Mutations in a minibinder against the DBP9 helicase

The target is the helicase ATP-binding domain of the ATP-dependent RNA helicase DBP9 from Scheffersomyces stipitis.

Target sequence: PLALEEKRDIIAKASTGSGKTGAYVIPIIHNLLTDAEVESGNHHIKSIILVPTRELSNQVLQFVEKLLVYSNNRINAINLSANLSDQVVNSLLMNKPEIIISTPAKLIQVLEKNANKDLIDLSTVRNLTIDEVDLVLSYGYLEDLQKLETYLPIKKNLQTFLMSATVNDDLNDLKTRFCSRPAIL

Starting binder sequence: NELLEEFYREIRKILRNVIKNARDNGDYEEARAFFRTLLYTFERYYDGSDEELYKIVLEPYEELL

This is the structural model for those sequences.
């Protein structure tokens, strides 16, 4: 009975460059469109999408924006890893975007610059997605992900999607840190 | 809800393209994994009020089986 009301973490095999962005973006946006806080106009950061490269962060943002075109600014997304000045980043964060797309290192950089949480507060996040996890790990982002855990809600209140070309024991640290009941697909 | 209906229209286009790419490239198992991920997510949240979205995903998935 409670399983229908609980979000489940998903670990899914996805070939590098396979175009599987929609597999996680669609559920993320659907959850936001049906969220009572979003319906009431209360903006909070709800979803974090982590990618290994700036190029993929731009592609993910473009995909998200296509699905948000009709939202009437009810749901906003930003890419922290775009080539933007700190002033532009701060301006975008002041609008409390529901979706943040970033590399792990850039997100940590922004969080550490804003320790007082007036620009960025991740306590409201309900979904964490890491795409191309094997590349994220191979690029040495594990330490950034470990720091990120301290900014996020406890994993029981979080739904985590891990998309990786390989689904094996290399993911165990991330499963332990971010997942409660992962379904391996 | 008008925003949800526009969202559903965009989802149908995306899913049609996933099937088209599977046919063009022979990537049926990747397409099945894509749909399985979506269905798993929706089955966890489905409370009977959003039957249209569930059908939008399920019907093309069944074509891939």

All structures and binding outcomes here are predicted by computation, not measured.

The first variant modeled is T41I, and it appears to enhance binding to the target. On binder helix 2, T41 rests against target I10 and P27. Isoleucine keeps both contacts and also reaches target F161, so the gain plausibly comes from replacing a hydroxyl with more hydrocarbon in a nonpolar patch. T41I is carried forward.

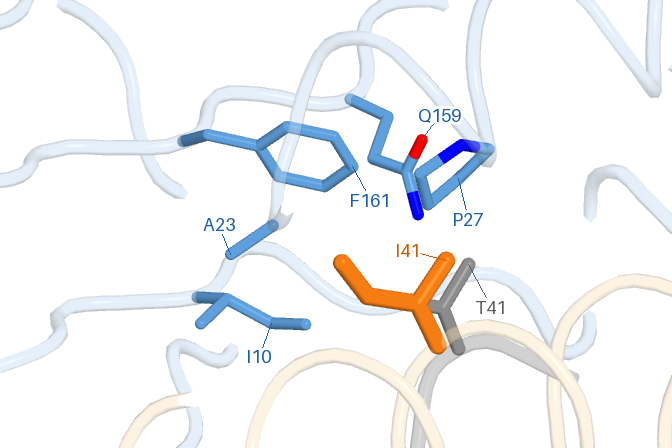
T41I with target I10, P27 and F161, showing the old side chain in gray, the new one in orange and target residues in blue. Here and below, any dashes link polar atoms that lie close in one sampled model; the text follows the consensus of the predictions, so the two can differ.

Variant D47P has a predicted affinity about level with the best design so far. The position lies in a binder loop, where neither aspartate nor proline makes lasting contact with the target, which may be why the swap matters little. D47 stays.

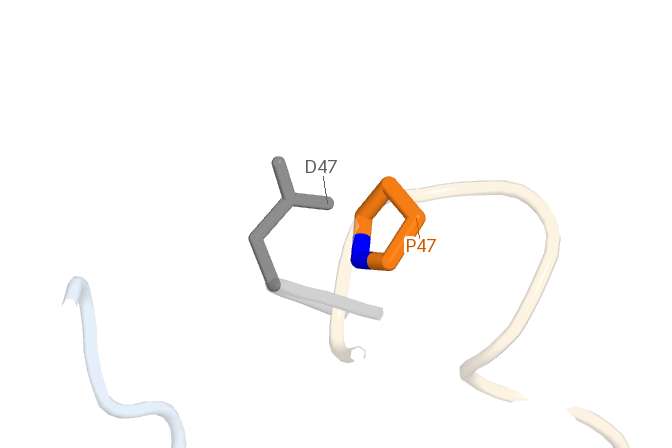
D47P on the binder, with no target residue near enough to draw.

Carrying E6R, the binder is predicted to bind less well than the best design so far. Either side chain at this helix 1 position lies against target Y70, but with arginine, binder F7 and E10 lose contact with that ring. Disturbed packing around Y70 may be the cost, and E6 stays.

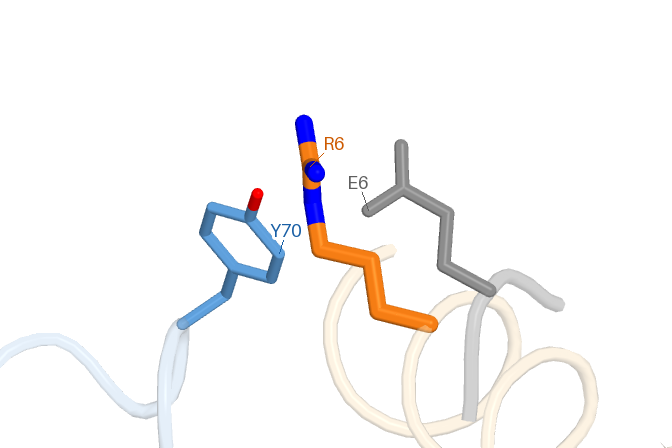
E6R beside target Y70.

Modeled next is L38R, which appears to impair binding severely. L38, on binder helix 2, sits against target I26 and P27. Arginine keeps P27, gives up I26 and hydrogen bonds to target N31. The whole binder shifts, and its T37 and Y40 come away from target L185. A long, charged side chain seems unable to settle into this nonpolar spot, and the mutation is dropped.

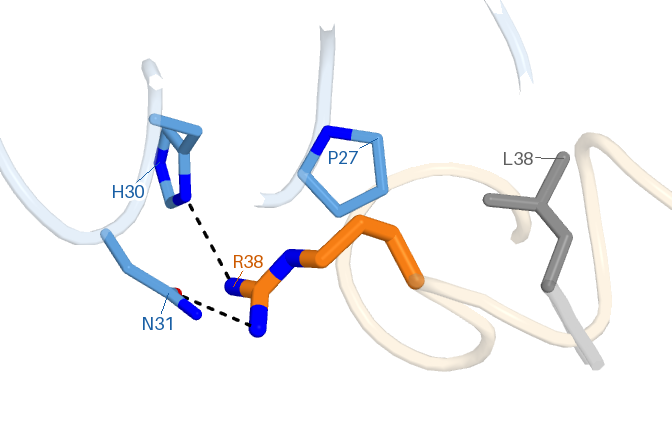
L38R with target P27, H30 and N31, the old binder superimposed on the new pose.

With variant L53Q, computed affinity falls relative to the best design so far. L53, on binder helix 3, leans on target H30, whereas glutamine finds no stable partner, and binder D50 also stops packing against H30. A new hydrogen bond from binder Y45 to target Q159 apparently does not make up for the lost cover over the histidine. L53 stays.

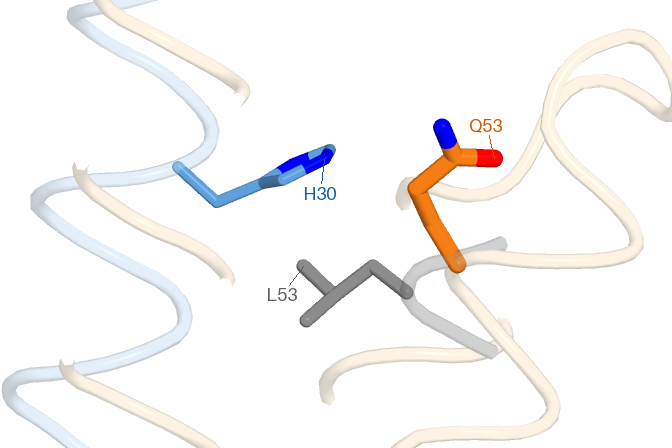
L53Q near target H30.

Carrying F7D, the binder is greatly impaired in predicted binding. From helix 1, F7 nestles among target I29, H30, L33, L67 and Y70. With aspartate the binder cannot be placed reliably, so no new contacts can be described. A short, charged group is probably a poor substitute for a ring in this largely hydrophobic pocket. F7 is kept.

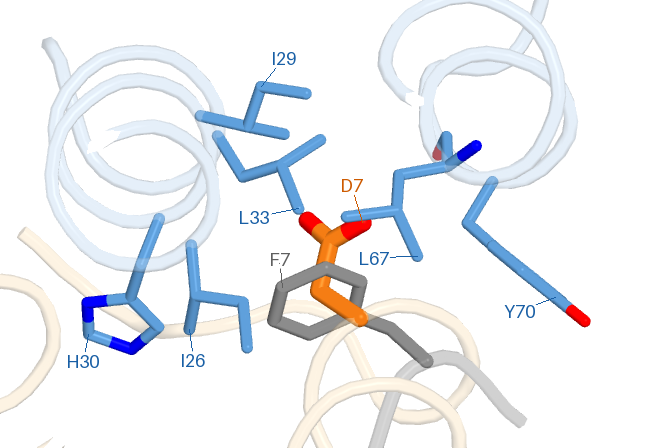
F7D laid onto the earlier design's pose, with target I29, H30, L33, L67 and Y70.

The mutation modeled here is E30T, and it appears to weaken binding sharply. E30, on binder helix 2, hydrogen bonds to target S15 and has a backbone hydrogen bond with target K20. Threonine still bonds to K20 and touches it, but loses S15. This target loop seems to need glutamate's reach or negative charge, which a small polar group cannot supply. E30 stays.

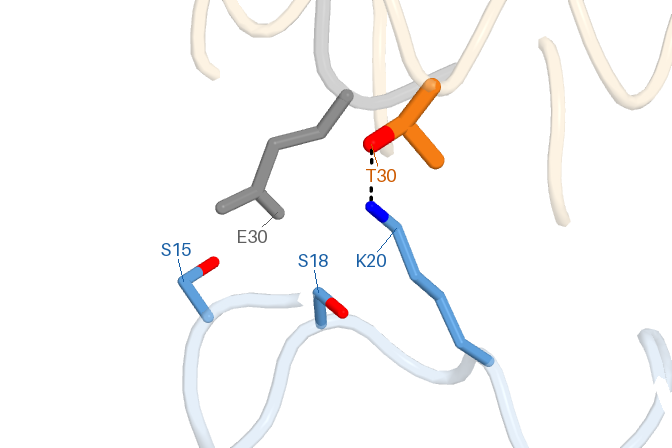
E30T with target S15, S18 and K20.

Variant E29A roughly matches the best design so far in predicted affinity. Although it adjoins E30 on binder helix 2, neither glutamate nor alanine here engages the target consistently. The value of an acidic residue thus seems to depend on exactly where it sits. The mutation is not retained.

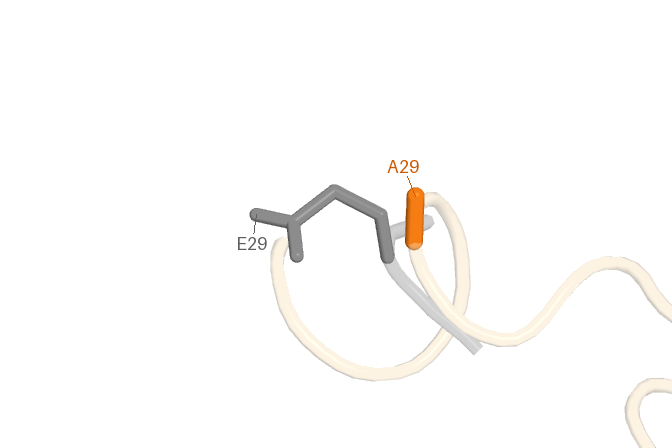
E29A on the binder, with no target residue within drawing distance.

Carrying R44F, the binder is expected to bind more weakly than the best design so far. R44, on helix 2, lies against target R8 despite their like charges. Phenylalanine removes that pairing, still touches R8 and adds target I10 and A183. These apparent gains do not explain the decline, though binder F7 does lose target Y70 elsewhere. R44 stays.

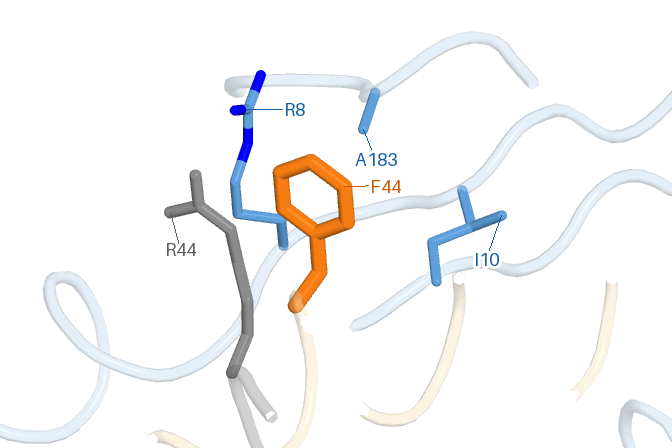
R44F with target R8, I10 and A183.

In this case the model contains I14W, which appears to impair binding. I14, on binder helix 1, only grazes target I26, F63 and L67. Tryptophan presses against target G22, I26 and F63, while binder I11 loses target L67 and binder F7 loses target Y70. The bulky ring may win its contacts by displacing the rest of the helix. I14 is kept.

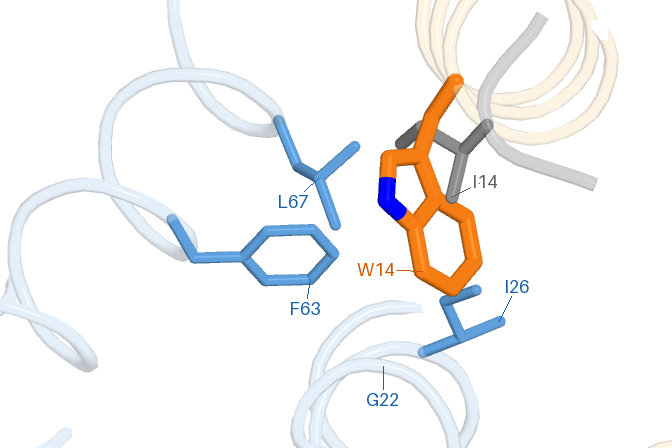
I14W with target G22, I26, F63 and L67.

For variant L38E, predicted affinity drops far below that of the best design so far. Leucine's packing with target I26 and P27 disappears, and glutamate meets only target A23, which binder T37 no longer touches. As with arginine, the likely penalty is a charge placed against a nonpolar surface. L38 stays.

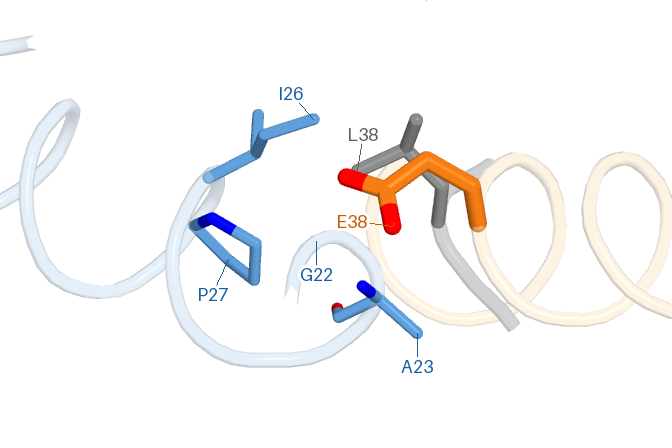
L38E with target G22, A23, I26 and P27.

Carrying E30K, the binder is much weaker in computed binding. The hydrogen bonds to target S15 and K20 are gone, and lysine merely brushes target G17 and S18. Together with E30T, this suggests that length alone is not enough and that the loop around target K20 prefers a carboxylate. E30 is kept.

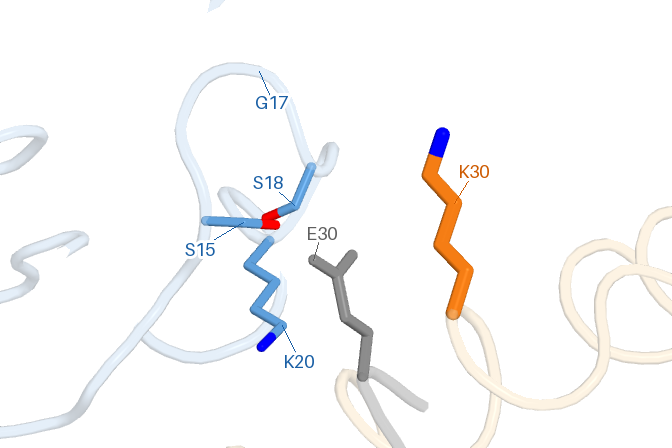
E30K with target S15, G17, S18 and K20.

Modeling L38G indicates a large loss of binding. Glycine removes the side chain that rests on target I26 and P27, and no dependable binding arrangement emerges. It may also loosen binder helix 2. All the replacements tried here take away a branched nonpolar group, which is probably what the site needs. L38 stays.

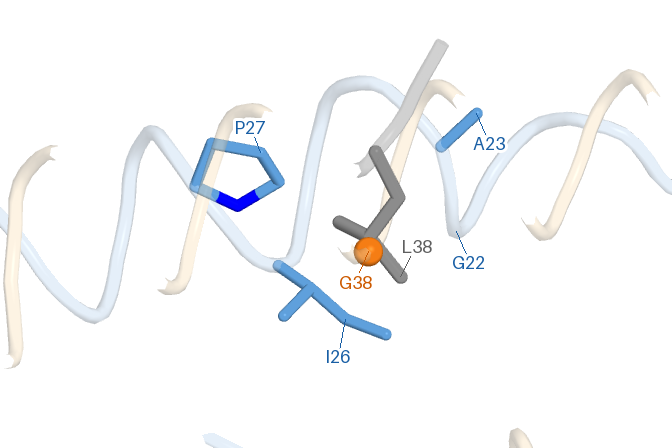
L38G laid onto the earlier design's pose, with target G22, A23, I26 and P27.

With variant F42L, predicted affinity rises far above that of the best design so far. F42, on binder helix 2, touches target I26, P27 and H30, while leucine touches only P27. Elsewhere, binder L4 gains target T34 and binder D50 stops packing against target H30. The contacts alone do not account for so large a gain, though a smaller side chain may let the helices seat more comfortably. F42L is carried forward alongside T41I.

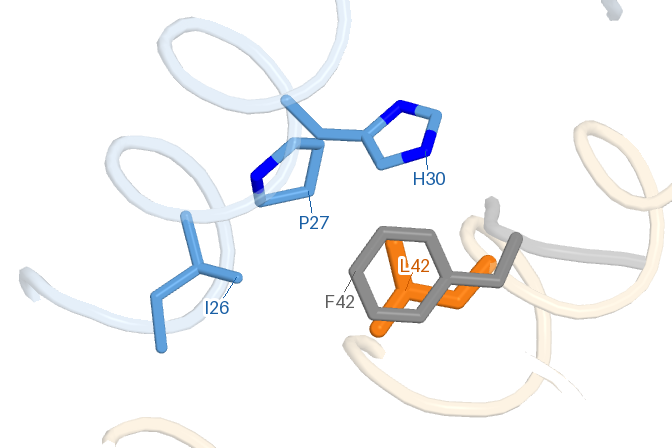
F42L with target I26, P27 and H30.

Carrying G48K, the binder is impaired in predicted binding relative to the best design so far, now T41I/F42L. Neither residue at this loop position holds a target contact, yet binder E10 loses its hydrogen bond to target Y70, and binder E30 its backbone hydrogen bond with target K20. The effect looks indirect, perhaps because glycine permits a turn that positions the helices. G48 stays.

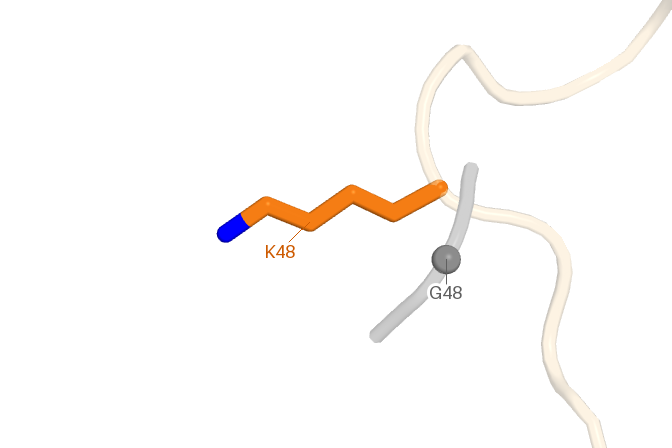
G48K with the old binder superimposed on the new pose and no target residue near enough to draw.

The best design overall is T41I/F42L, predicted to bind far better than the starting binder, with a confidently modeled interface.

Final binder sequence: NELLEEFYREIRKILRNVIKNARDNGDYEEARAFFRTLLYILERYYDGSDEELYKIVLEPYEELL

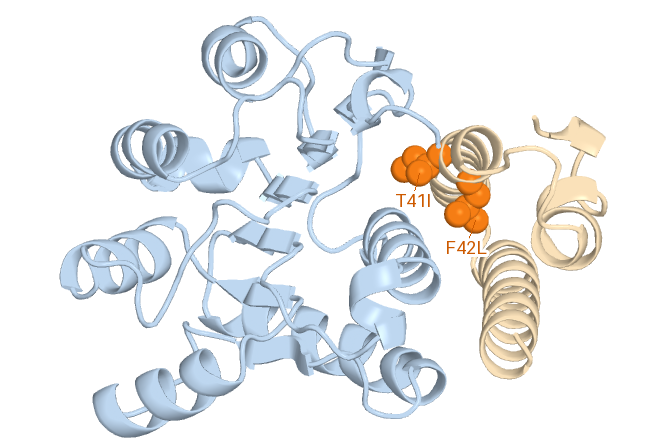
The final complex, with the target in pale blue, the binder in pale orange and the side chains of binder I41 and L42 as orange spheres.

The predictions favor a binder with a hydrophobic center of well-fitted side chains. On helix 1, that means aromatic F7 among target I29, H30, L33, L67 and Y70. On helix 2, it means aliphatic residues around target P27: L38, which also meets target A23 and I26, I41, which reaches target I10 and F161, and leucine in preference to phenylalanine at 42. Binder F34, T37, Y40 and Y45 extend this face in the model, although no variant tests them.

Around that center, the predictions favor glutamate at binder position 30, which forms a salt bridge with target K20 in the final model, and they favor keeping binder E6, R44, G48 and L53 over the replacements tried. They argue most strongly against a charge or glycine at 38, aspartate at 7 and loss of the carboxylate at 30. Aromatic substitutions at 14 and 44 are also disfavored, since they add local contacts yet lower predicted binding.